# Mutating a nanobody against TsaE

The target is the tRNA threonylcarbamoyladenosine biosynthesis protein TsaE from Alphaproteobacteria.

Target sequence: MSSDQTERFVFERLTQPRLEKVAAMLARSARSRDVFALYGDLGAGKSVFARAFVRALTTPDEDVPSPTFTLVQTYDGENGAGEPLTVWHFDLYRLKTADEIYEIGFEEALSDGVSVIEWSERAAKLLPRDRMEITIRPDGDATRTLIAVPMGKALDKTEVLNACRNALTA

Starting nanobody, numbered sequentially along the chain: EVQLVESGGGLVQPGGSLRLSCAASDYISSFYAMGWYRQAPGKGREFVAAIYSSGKTDYADSVKGRFTISRDNSKNTVYLQMNSLRAEDTAVYYCAAVRGEYDPSFYWGQGTQVTVSS

All structures and binding effects described here are computed predictions, not measurements.

## 1. Y52W and F106Y

What do larger aromatics in CDR2 and CDR3 do?

Result: The mutant is predicted to bind far worse, and the starting design remains the running best. Binder Tyr52 lies against target Pro65, Pro67, Phe69 and Thr70, hydrogen bonding to the last two, while binder Phe106 contacts target Phe69 and Arg94. Tryptophan may fit poorly, or the new hydroxyl at 106 may lack a partner, but no reliable complex emerges to show which.

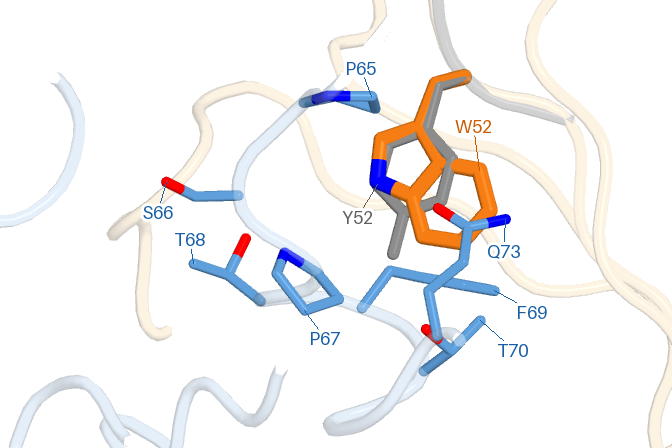
Y52W overlaid on the earlier pose near target Pro65, Pro67, Phe69 and Thr70, with the old side chain gray, the new one orange and target residues blue. Here and below, any dashes link polar atoms that lie close in one sampled model; the text goes by what most predictions agree on, which may be fewer bonds.

## 2. Y32M, D58L and Y102F

How does the nanobody fare with three polar groups removed?

Result: It underperforms in silico, and the mutations are dropped. In CDR1, binder Met32 trades a hydrogen bond with the target's Ser66 backbone for contact with Thr68. Binder Leu58 only grazes target Thr70 and Gln73. The pose shifts, and binder Phe102 rests on target Gly43, whereas the tyrosine packed against Leu42, Thr68, Tyr93 and Trp119 and hydrogen bonded to Asp91. That lost packing is a plausible cost.

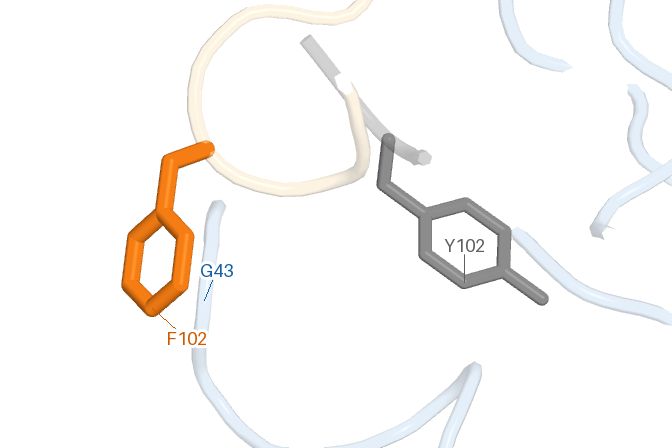
Y102F near target Gly43, with the old binder overlaid on the new pose.

## 3. A96V and F106L

What if one CDR3 side chain grows while another shrinks?

Result: This mutant is predicted to bind more tightly and becomes the running best. Binder Val96 contacts target Phe69, as alanine did, while Leu106 only brushes target Phe69 and Arg94, against which phenylalanine packed. Binder Phe47 gains contact with target Phe69, and binder Tyr52 loses it. The pair may redistribute bulk favorably around that ring, though the contacts do not clearly explain the gain.

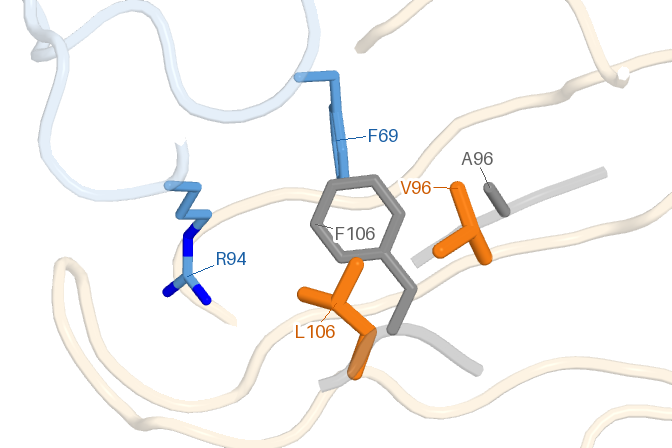
F106L and A96V with target Phe69 and Arg94.

## 4. E101Y and Y102G

What happens when the CDR3 tyrosine moves back one place, leaving glycine behind?

Result: Predicted binding is much weaker, with no dependable pose. In the running best, binder Glu101 hydrogen bonds to target Ser66 but sits near the like-charged Asp91. Binder Tyr102 packs against target Leu42, Asp91, Tyr93 and Trp119. Any relief of charge repulsion may be outweighed by losing that ring, which a neighboring tyrosine apparently cannot replace.

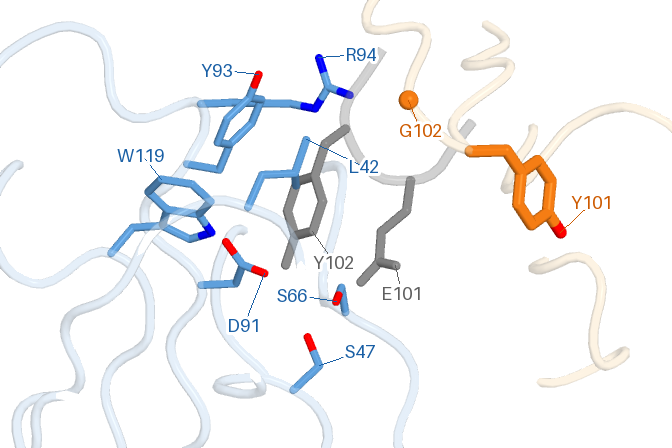
Y102G and E101Y overlaid on the earlier pose near target Leu42, Ser66, Asp91, Tyr93 and Trp119.

## 5. Y52S and Y102R

How do serine and arginine compare with two loop tyrosines?

Result: The pair is predicted to be very harmful, and the complex cannot be modelled with confidence. Serine is probably too short to reproduce binder Tyr52's contact with target Pro65 and its hydrogen bond to the Thr68 backbone. Arginine at binder position 102 could in principle pair with target Asp91, but it offers Tyr93 and Trp119 no aromatic ring.

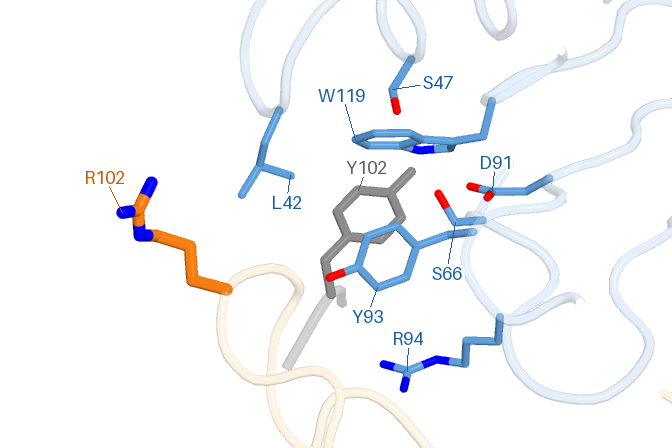
Y102R overlaid on the earlier pose near target Asp91, Tyr93 and Trp119.

## 6. Y32I and G100R

What follows from isoleucine in CDR1 and arginine in CDR3?

Result: The mutant underperforms badly in silico and has no credible pose. Isoleucine lacks the hydroxyl with which binder Tyr32 can bond to the target's Ser66 backbone. Binder Gly100 lies just within reach of target Arg94, so arginine there could bring both crowding and charge repulsion. Either change could be responsible.

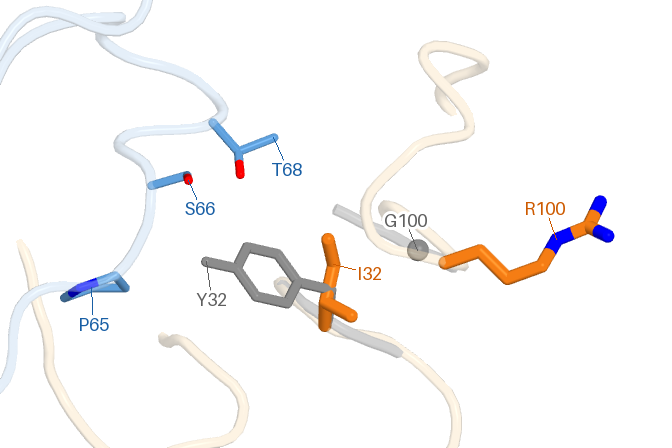
Y32I and G100R overlaid on the earlier pose, with target Pro65, Ser66 and Thr68.

## 7. D58M, V96A and P104S

What does methionine in CDR2 do alongside two CDR3 changes?

Result: The combination outperforms the running best in silico and replaces it. Binder Asp58 hydrogen bonded to target Thr70, whereas Met58 spreads across Thr70, Val72 and Gln73, suggesting that a flexible nonpolar chain suits this patch. Binder Ala96, now restored, still contacts target Phe69, and Ser104, like proline, hardly meets target Arg94. Binder Tyr52 regains its packing against target Pro67 and Phe69. No single mutation can take the credit.

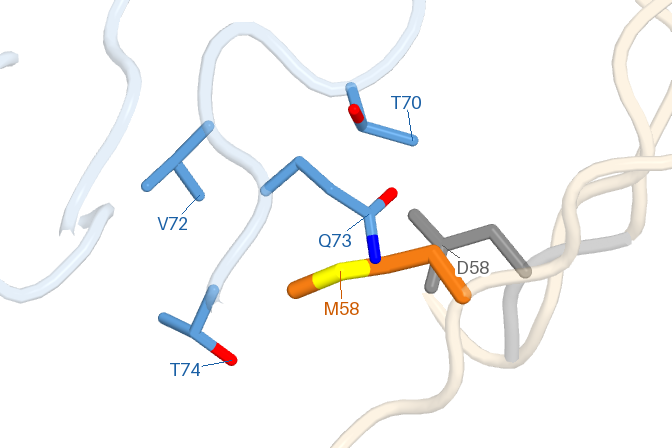
D58M with target Thr70, Val72 and Gln73.

## 8. A96S and Y102D

How do small polar residues behave at these CDR3 positions?

Result: The nanobody is predicted to bind far more weakly, and its placement becomes uncertain. Serine puts a hydroxyl where binder Ala96 meets the nonpolar ring of target Phe69. Aspartate removes the binder's Tyr102 ring, which in the running best lies against target Leu42, Thr68, Tyr93 and Trp119 and hydrogen bonds to Ser47. Both changes plausibly weaken hydrophobic packing.

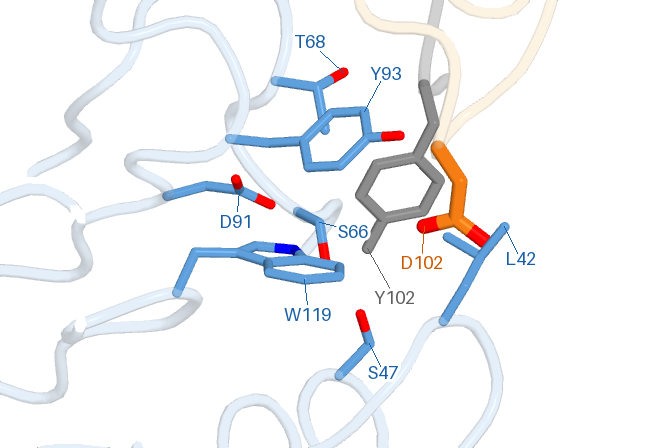
Y102D with target Leu42, Ser47, Asp91, Tyr93 and Trp119.

## 9. V98T

What is the effect of swapping one methyl group in CDR3 for a hydroxyl?

Result: This single mutation is predicted to be very harmful. Binder Val98 packs against target Phe69, while Thr98 instead hydrogen bonds to target Arg94. Binder Tyr102 gains hydrogen bonds to target Asp91 and Glu118, but binder Tyr52 loses its bond to the target's Phe69 backbone, and binder Lys56 leaves target Tyr75. The side chains are similar in size, so nonpolar contact with Phe69 appears to matter more than the added hydrogen bonds.

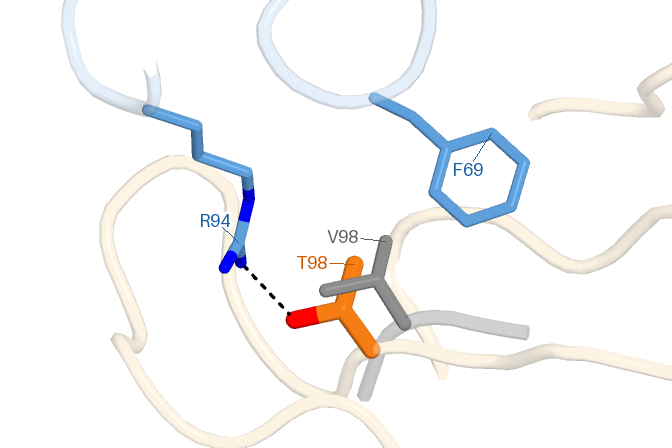
V98T with target Phe69 and Arg94.

## 10. S54D, Y102F and L106V

What comes of an acid in CDR2 and two trimmed CDR3 side chains?

Result: Predicted binding is far worse, without a trustworthy pose. Binder Ser54 hydrogen bonds to target Asp63, which an aspartate would probably repel. Binder Phe102 keeps the ring but lacks the hydroxyl for target Ser47. Valine may fall short of target Phe69 and Arg94, both of which binder Leu106 contacts in the running best.

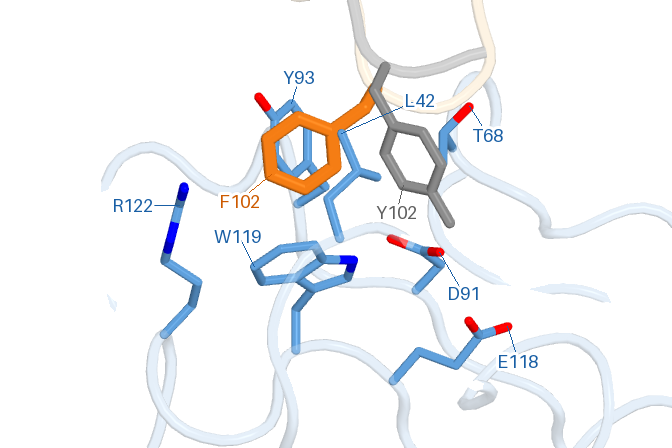
Y102F overlaid on the earlier pose near target Leu42, Thr68, Tyr93 and Trp119.

## 11. Y32F, A97D and L106I

How do two conservative swaps and a new CDR3 charge fare?

Result: Together they underperform by a wide margin in silico, giving no convincing complex. Binder Phe32 has no hydroxyl for the target's Ser66 backbone. Asp97 places a charge where the binder's alanine skims target Phe69, and Ile106 changes the branching of another side chain beside that ring. Their separate effects are unknown.

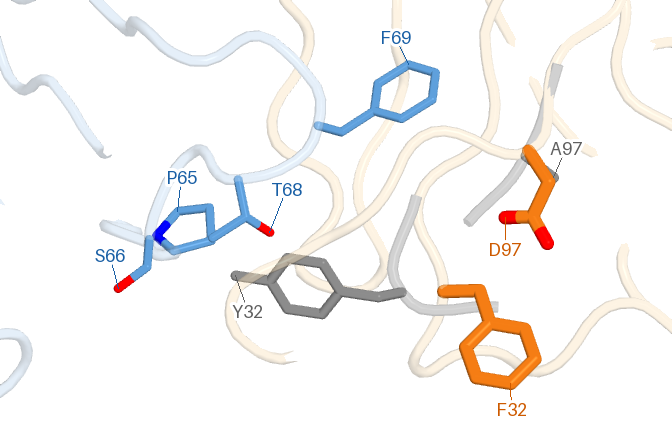
Y32F and A97D overlaid on the earlier pose near target Ser66, Thr68 and Phe69.

## 12. Y102D

What does this CDR3 mutation do on its own?

Result: It is predicted to bind much more weakly, again with no reliable pose. Y102D alone is therefore enough for a loss like that of mutant 8, leaving the effect of A96S unresolved. A short, charged side chain probably cannot fill the binder tyrosine's place against target Leu42, Thr68, Tyr93 and Trp119, and nearby target Asp91 may repel it.

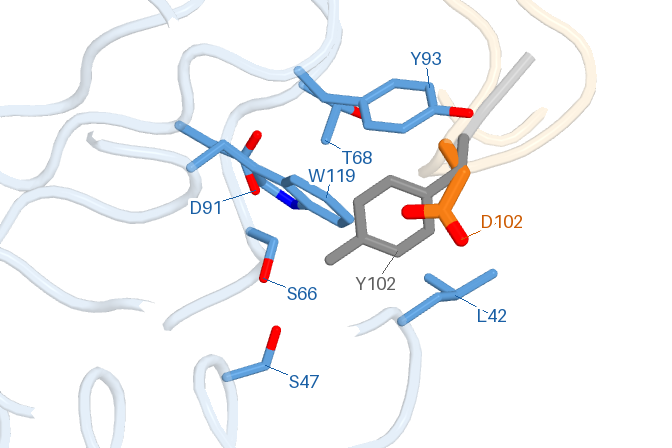
Y102D overlaid on the earlier pose near target Leu42, Asp91, Tyr93 and Trp119.

## 13. V98R and E101D

What if CDR3 gains an arginine and its glutamate is shortened?

Result: The mutations are predicted to be strongly harmful, and no pose is dependable. Arginine replaces binder Val98 with a long, charged chain beside target Phe69 and near the positive Arg94. As with threonine, a polar group may be unwelcome here. Aspartate might also miss the hydrogen bond from binder Glu101 to target Ser66.

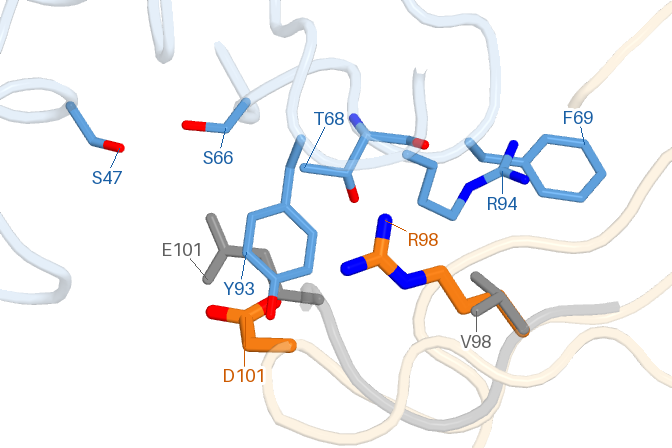
E101D and V98R overlaid on the earlier pose near target Ser66, Phe69 and Arg94.

## 14. G55N and K56L

How does the nanobody respond to these adjacent CDR2 changes?

Result: It is predicted to bind far worse and cannot be placed confidently. Binder Lys56 forms a salt bridge with target Glu62 and lies along Asp63, Pro65, Gln73 and Tyr75. Leucine could keep some packing but not the charge pair. Replacing binder Gly55, which scarcely reaches target Asp63, may also alter the loop's turn.

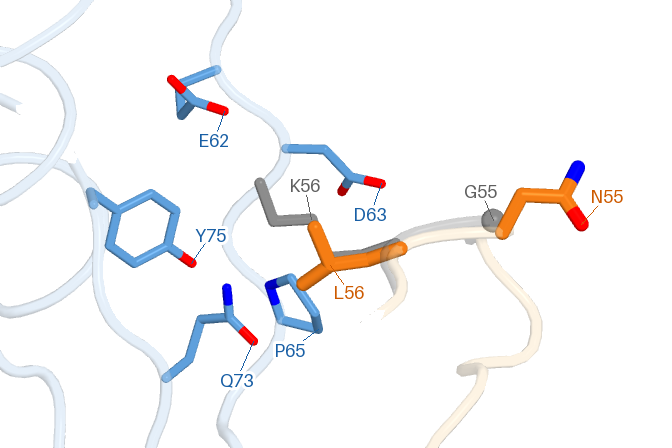
K56L and G55N with target Glu62, Asp63, Pro65, Gln73 and Tyr75.

## 15. V98I

What does one extra carbon do at this CDR3 position?

Result: The mutation is predicted to be helpful, and it joins the running best. Binder Ile98 packs against target Phe69 just as valine did, with no contact changes noted elsewhere. The larger nonpolar side chain may fill the space more snugly, a reading consistent with the poor showing of both threonine and the arginine-containing mutant.

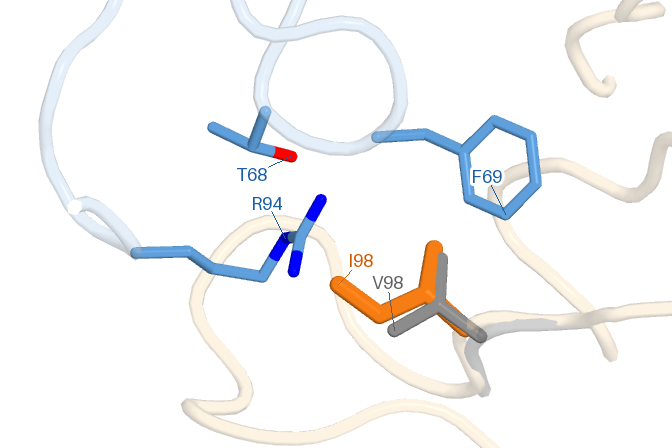
V98I with target Thr68, Phe69 and Arg94.

## 16. Y32M, Y102A and S105F

What happens when two tyrosines go and CDR3 gains a phenylalanine?

Result: The mutant underperforms heavily in silico and yields no reliable complex. Methionine cannot reproduce binder Tyr32's hydrogen bond to target Ser66, and alanine removes the binder's Tyr102 ring from target Tyr93 and Trp119. Binder Ser105 has no consistent target contact, so a ring there may be poorly placed to compensate.

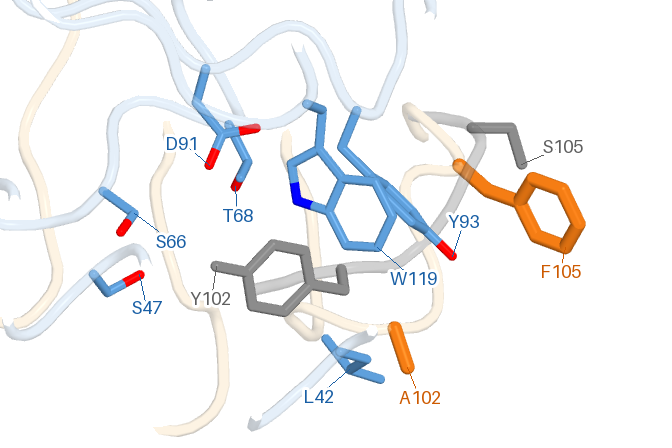
Y102A and S105F overlaid on the earlier pose, with target Leu42, Tyr93 and Trp119.

## The overall best design

Mutant 15 is the overall best, carrying D58M, V98I, P104S and F106L. It is predicted to bind far better than the starting nanobody, and its interface is modelled with confidence.

Final sequence: EVQLVESGGGLVQPGGSLRLSCAASDYISSFYAMGWYRQAPGKGREFVAAIYSSGKTMYADSVKGRFTISRDNSKNTVYLQMNSLRAEDTAVYYCAAIRGEYDSSLYWGQGTQVTVSS

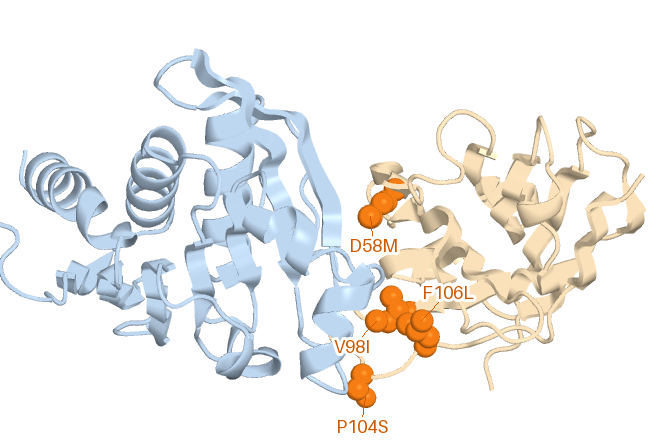
The final complex, with the target pale blue, the binder pale orange and side chains that differ from the start as orange spheres.

## What TsaE wants from a binder

The predictions favor a largely nonpolar surround for target Phe69, supplied by binder Ala33, Tyr37, Ala50, Tyr52, Ala96, Ile98 and Leu106. At position 98, isoleucine outperforms valine in silico, and threonine does far worse despite its extra hydrogen bonding.

They also favor tyrosine at binder position 102, against target Leu42, Thr68, Tyr93 and Trp119. Every mutant lacking it underperforms, although only aspartate is tested alone.

Evidence elsewhere comes from combined mutations and is less certain. It favors keeping binder Tyr32 for the target's Ser66 backbone, Tyr52 along target Pro65 to Thr70, Ser54 and Lys56 facing target Asp63 and Glu62, and Met58 across target Thr70, Val72 and Gln73.

The changes to avoid, as modelled, are new polar or charged side chains against target Phe69, new acids near target Asp63 or Asp91, and loss of the binder's interface tyrosines.